User: How does the starting minibinder sit on its target, a PH domain-containing protein from Micromonospora?
Target: MASTALTADHLHIRFTAGERMWIRREHLTVPLTAVRDATAVTEPLRLARGARSGLAVSGFVKIGTWGVLGGPRQLVSARAGQPGLHLTVDRAVTGYDEILLSDPTAPTVADAIRHATRSRP
Starting binder: SEEEKEEKMERFRALVAEAIRLIDNNGDNDDEARRRLQAMLDKYPDEEDVVETLKKMLAALEQ

In silico complex, binder last:
């Protein structure tokens, strides 16, 4: 699964080899000024919408980009049976409208992102 | 049968999970990852969903 690291100014997302082959990135750095919302969700797989470029296995895994023919452009690395992060972000800055990542610690990470974004002038 | 469909789907998910694990464990060695994926593909030539998915993975590794 992808890993996250939160600094004072950025969220750093790193992808495994199995994710990189679909997402075509080793990492994504998201400035916190580009984060509009961060929540924890119980079933991140259900939030991927529209046409995809990537892997999808029903009820198990989605990895890649959704919304490639219209709608929100979503970066997705999601697996069944785990909570996930749902980020709404600035498309002009990041290349995506939303980011969906399975993360067993999603409630803690979402809270940390929200605290970091609220403290910014 | 419904039981047969559930077993096939469980096997498909398990094989996809194994394929992802093989790629993750061989991320610095694309040739080894490709060889292991090809061996898995050769093992299940008649399972359409497995074949389709593994071929997509092999193509993605070559990019």

Advisor: All structures and effects on binding here are computed predictions, not measurements. The binder uses helices 1 and 3. On helix 1, M9, F12, R13, V16 and A17 cover the target's V57 to F60 stretch, I23 lies against target A17, G18 and M21, and D24 hydrogen-bonds to target T16 and the G18 backbone. On helix 3, M57, A60 and L61 gather around target M21 and W22.

Each step is compared with the parent sequence, the best design so far.

User: What does T53S do in helix 3?

Advisor: It underperforms in silico by a wide margin. Binder T53 only grazes target L55, yet with serine the complex has no reliable pose. So light a contact does not explain so large a loss.

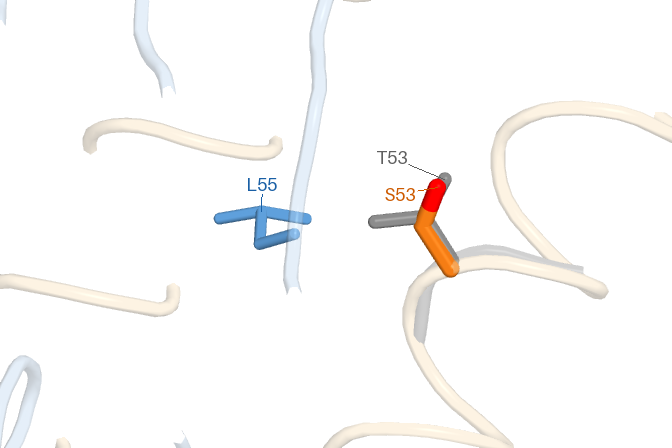
T53S beside target L55, with the old side chain gray, the new one orange and target residues blue. These views use one predicted model apiece and draw its polar contacts as dashes; the discussion ignores those that don't recur across predictions.

User: And E7K with D24E, in helix 1?

Advisor: The pair underperforms in silico. Binder position 7 has no stable target contact either way. The longer E24 still hydrogen-bonds to target T16 but loses the G18 backbone bond, and binder I23 loses G18 too. Extra length may spoil the fit, though neither substitution is isolated.

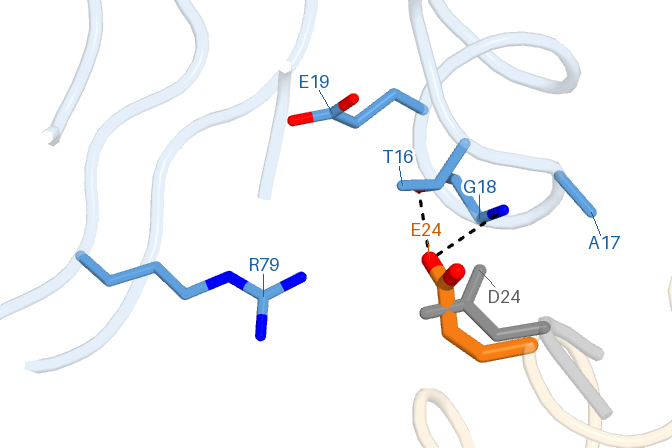
D24E with target T16 to E19 and R79.

User: How about R13T with D24M?

Advisor: This variant heavily underperforms in silico, with no dependable placement. Binder R13 and D24 supply hydrogen bonds to the target's S58 and G18 backbones. Threonine may be too short, and methionine lacks a carboxylate; either could be responsible.

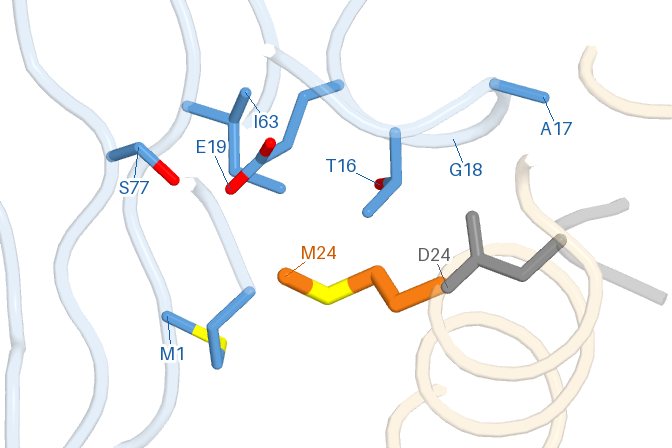
D24M with nearby target residues, including T16 and G18.

User: What about F12M with I23V?

Advisor: They match the parent sequence in silico and are not kept. Binder M12 rests on target V57 as phenylalanine does, and V23 retains isoleucine's contacts with target A17, G18 and M21. Both sites stay hydrophobic, which may explain the tolerance.

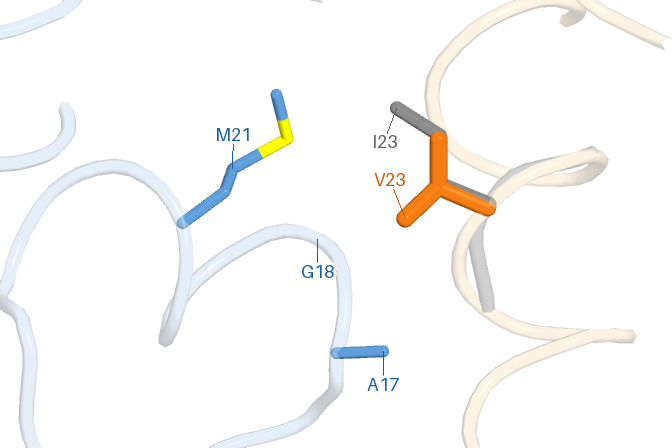
I23V with target A17, G18 and M21.

User: What happens with D24H?

Advisor: In silico it underperforms badly. Aspartate's small carboxylate accepts hydrogen bonds from target T16 and the G18 backbone, whereas histidine yields no reliable pose. As a lone substitution, it suggests this site needs aspartate's size or charge.

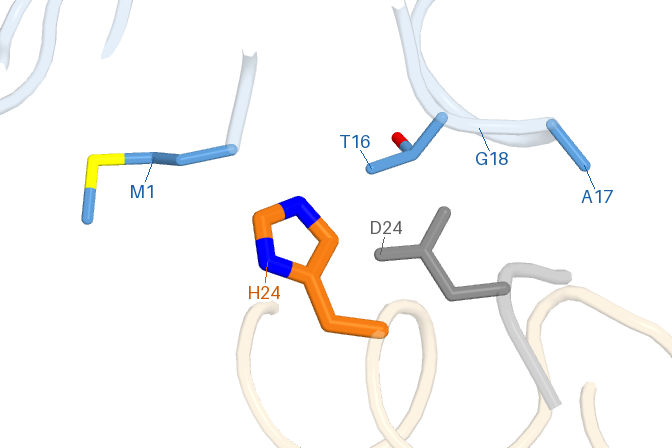
D24H with target M1, T16, A17 and G18.

User: And F12W?

Advisor: It outperforms in silico and becomes the parent sequence. Both rings lie against target V57, so the partner is unchanged. The broader indole plausibly buries more of that hydrophobic side chain.

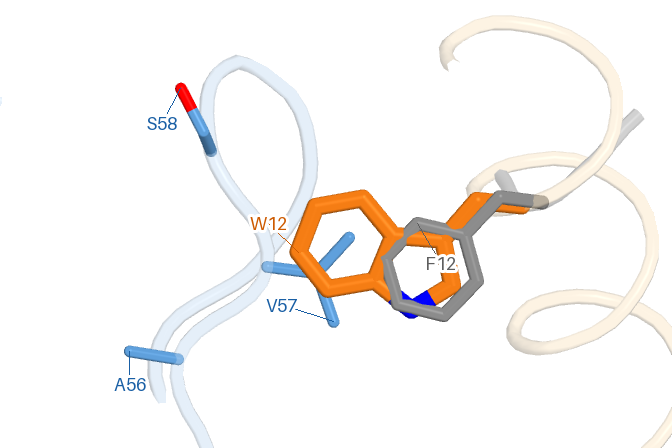
F12W with target A56, V57 and S58.

User: What does R13H do next door?

Advisor: It outperforms the parent sequence in silico and is carried forward with W12. Histidine keeps arginine's hydrogen bond to the target's S58 backbone and its contact with F60, though not with G59 in this model. Elsewhere, binder M57 picks up target L55, while binder A60 loses target M21. A compact ring may hold the bond with less flexibility than arginine.

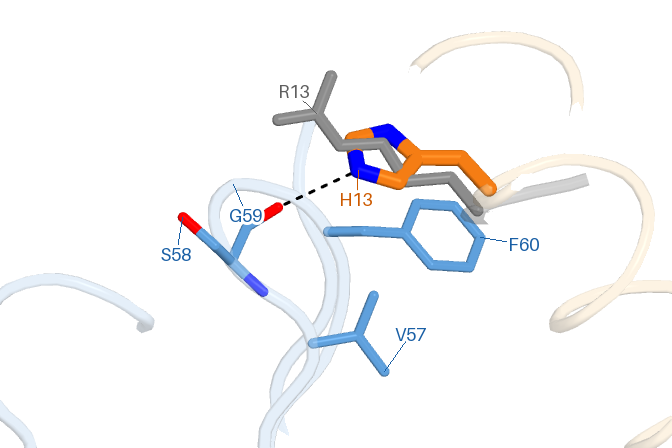
R13H with target V57 to F60.

User: How does A17I with M57I fare?

Advisor: It underperforms sharply in silico. Binder I17 still meets target F60, but I57 only brushes target M21 and W22, where methionine lies against both and L55. Binder L61 also loses target M21, and Q63 its bond to target R24. Branched isoleucine may lack methionine's reach, although A17I could contribute.

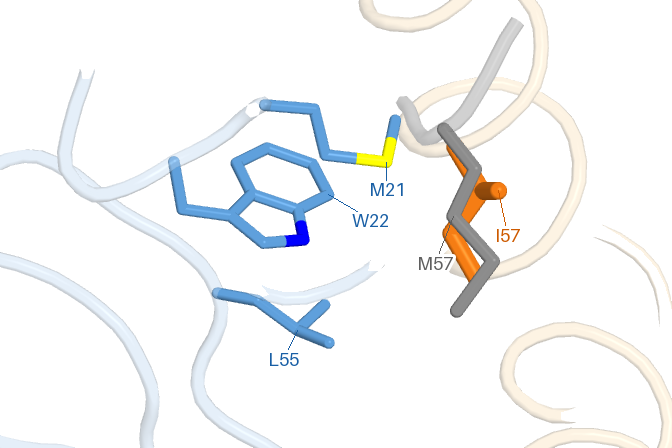
M57I with target M21, W22 and L55.

User: What about V16R in helix 1?

Advisor: That substitution greatly underperforms in silico. Binder V16 nestles against target V57 and F60, and arginine leaves the binding mode uncertain. A long, charged side chain probably suits this hydrophobic patch poorly.

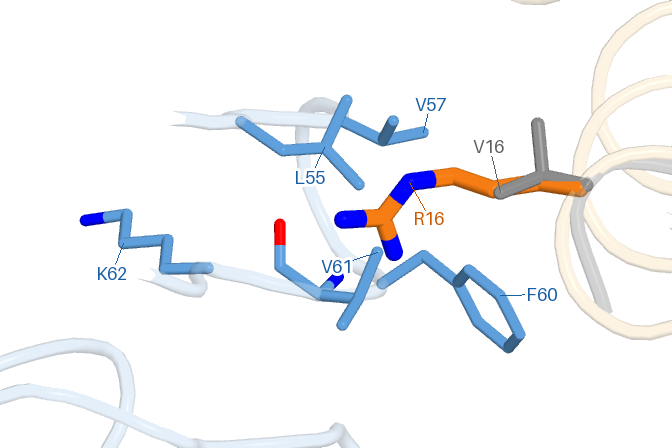
V16R laid onto the earlier design's pose, with target L55, V57, F60, V61 and K62.

User: And H13L with V16M?

Advisor: Together they underperform severely in silico, giving no trustworthy pose. Leucine cannot make histidine's side-chain bond to the target's S58 backbone, and methionine may crowd valine's place by target V57 and F60. Their effects cannot be separated.

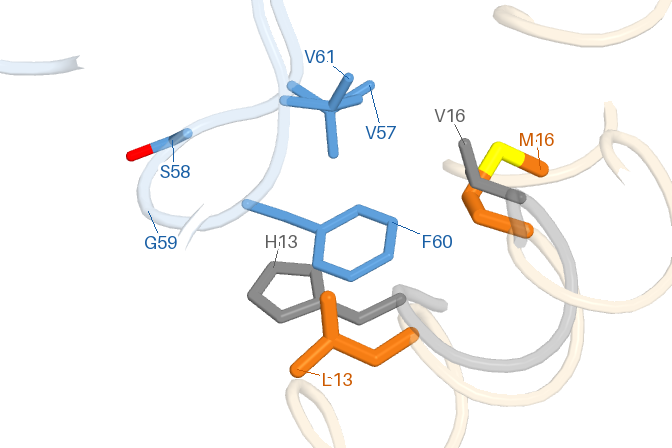
H13L and V16M laid onto the earlier design's pose, with target V57 to V61.

User: What comes of I23V with T53N?

Advisor: This pair outperforms in silico, and both join the parent sequence. Binder V23 keeps target A17, G18 and M21, while N53 settles against target L55, which threonine only skims. Binder A60 gains a backbone hydrogen bond to target R24 as Q63 loses its bond there, and binder M57 releases target L55. The closer contact at 53 may help, but neither substitution is tested alone.

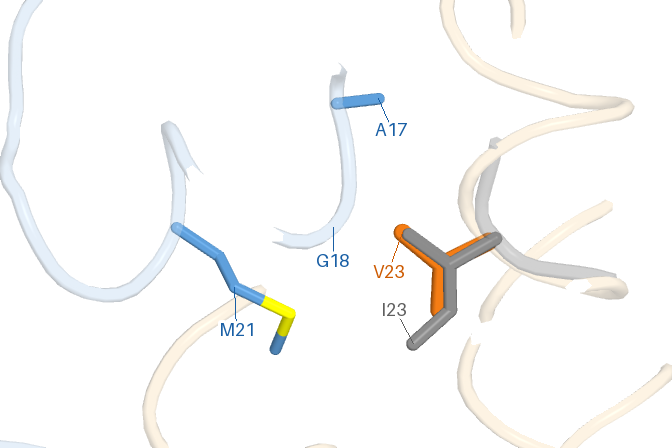
I23V with target A17, G18 and M21.

User: How about D24N with A60L?

Advisor: In silico they underperform by a long way, with no reliable pose. Asparagine removes the charge from the binder's link to target T16 and G18, and leucine adds bulk where alanine meets target W22. Either may matter, though glutamine or other residues at 60 would be needed to judge the room there.

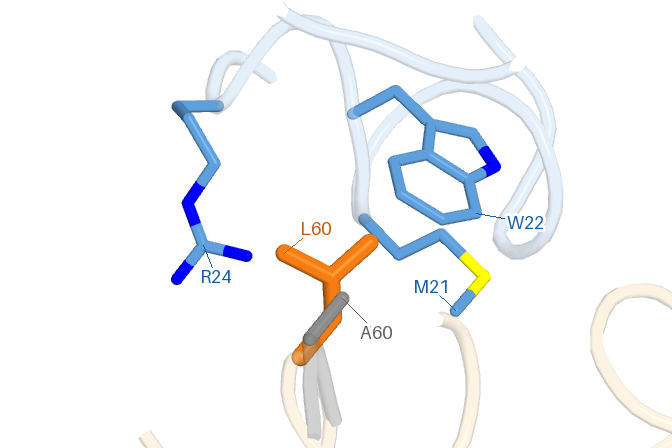
A60L laid onto the earlier design's pose, with target M21, W22 and R24.

User: What does D30W do in helix 2?

Advisor: It ties with the parent sequence in silico, so D30 stays. Aspartate hardly reaches target R20, while tryptophan leans on target M21. This added contact at the interface's edge brings no predicted benefit.

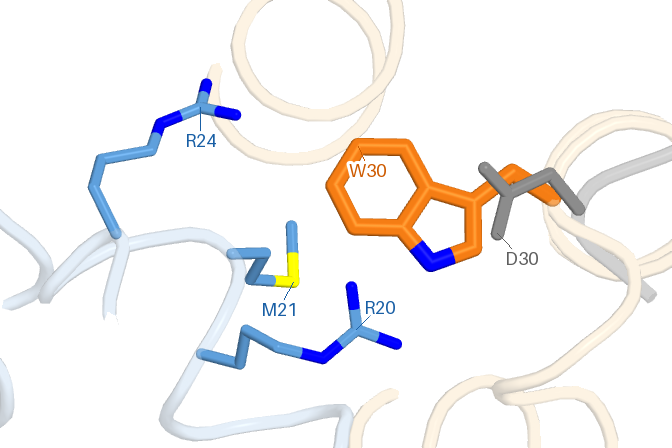
D30W with target R20, M21 and R24.

User: And H13K?

Advisor: Lysine underperforms markedly in silico. Binder H13 bonds to the target's S58 backbone and, in this parent sequence, touches G59 and F60; K13 gives no credible placement. Since arginine is tolerated, the site may want a flat hydrogen-bond donor more than a positive charge.

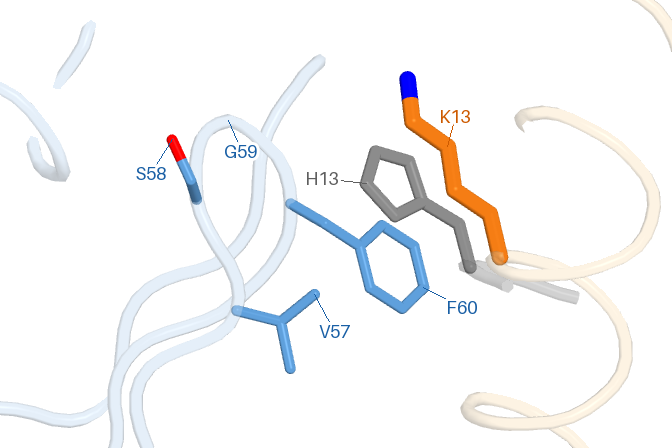
H13K with target V57 to F60.

User: What happens with A60Q?

Advisor: It draws level in silico and is not adopted. Alanine touches target W22 and bonds through its backbone to target R24. Glutamine lacks that bond but makes one to the target's M21 backbone, while contacting M21 and W22. The trade appears even, so some larger side chains can fit here.

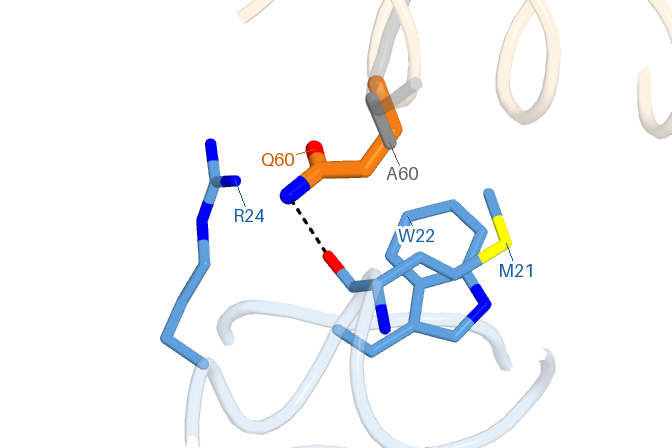
A60Q with target M21, W22 and R24.

User: And H13F?

Advisor: In silico, phenylalanine underperforms drastically, leaving the pose unresolved. It offers a ring for target F60 but cannot make histidine's bond to the target's S58 backbone. Flatness alone seems insufficient.

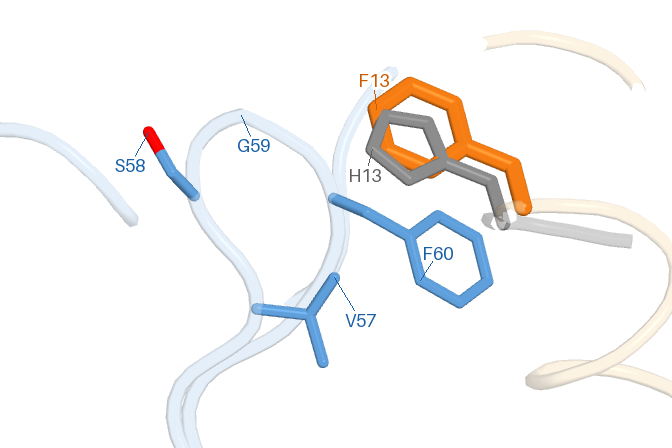
H13F with target V57 to F60.

User: Which design is best overall?

Advisor: The one carrying F12W, R13H, I23V and T53N. It far outperforms the starting design in silico, with a confidently predicted interface.
Final binder: SEEEKEEKMERWHALVAEAIRLVDNNGDNDDEARRRLQAMLDKYPDEEDVVENLKKMLAALEQ

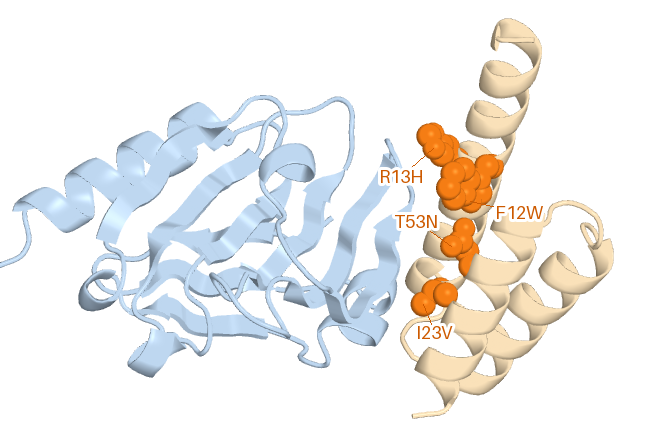
The final complex, with the target pale blue, the binder pale orange and side chains that differ from the start as orange spheres.

User: What does this target want from a binder?

Advisor: Against target V57 to F60, the predictions favor a broad aromatic at binder position 12, a flat hydrogen-bond donor at 13, preferably histidine, and a compact hydrophobic residue such as valine at 16. Near target T16 to M21, they favor valine or isoleucine at 23 and aspartate at 24. On helix 3, they favor asparagine at 53 against target L55, at least alongside V23, and keeping M57 and L61 against the target's M21 and W22 patch. Position 60 accepts alanine or glutamine, and tryptophan at 30 adds nothing.

They argue against lysine or phenylalanine at 13, arginine at 16, histidine at 24 and serine at 53. Isoleucine at 57 and the other replacements for D24 also look unfavorable, though that evidence comes only from paired substitutions.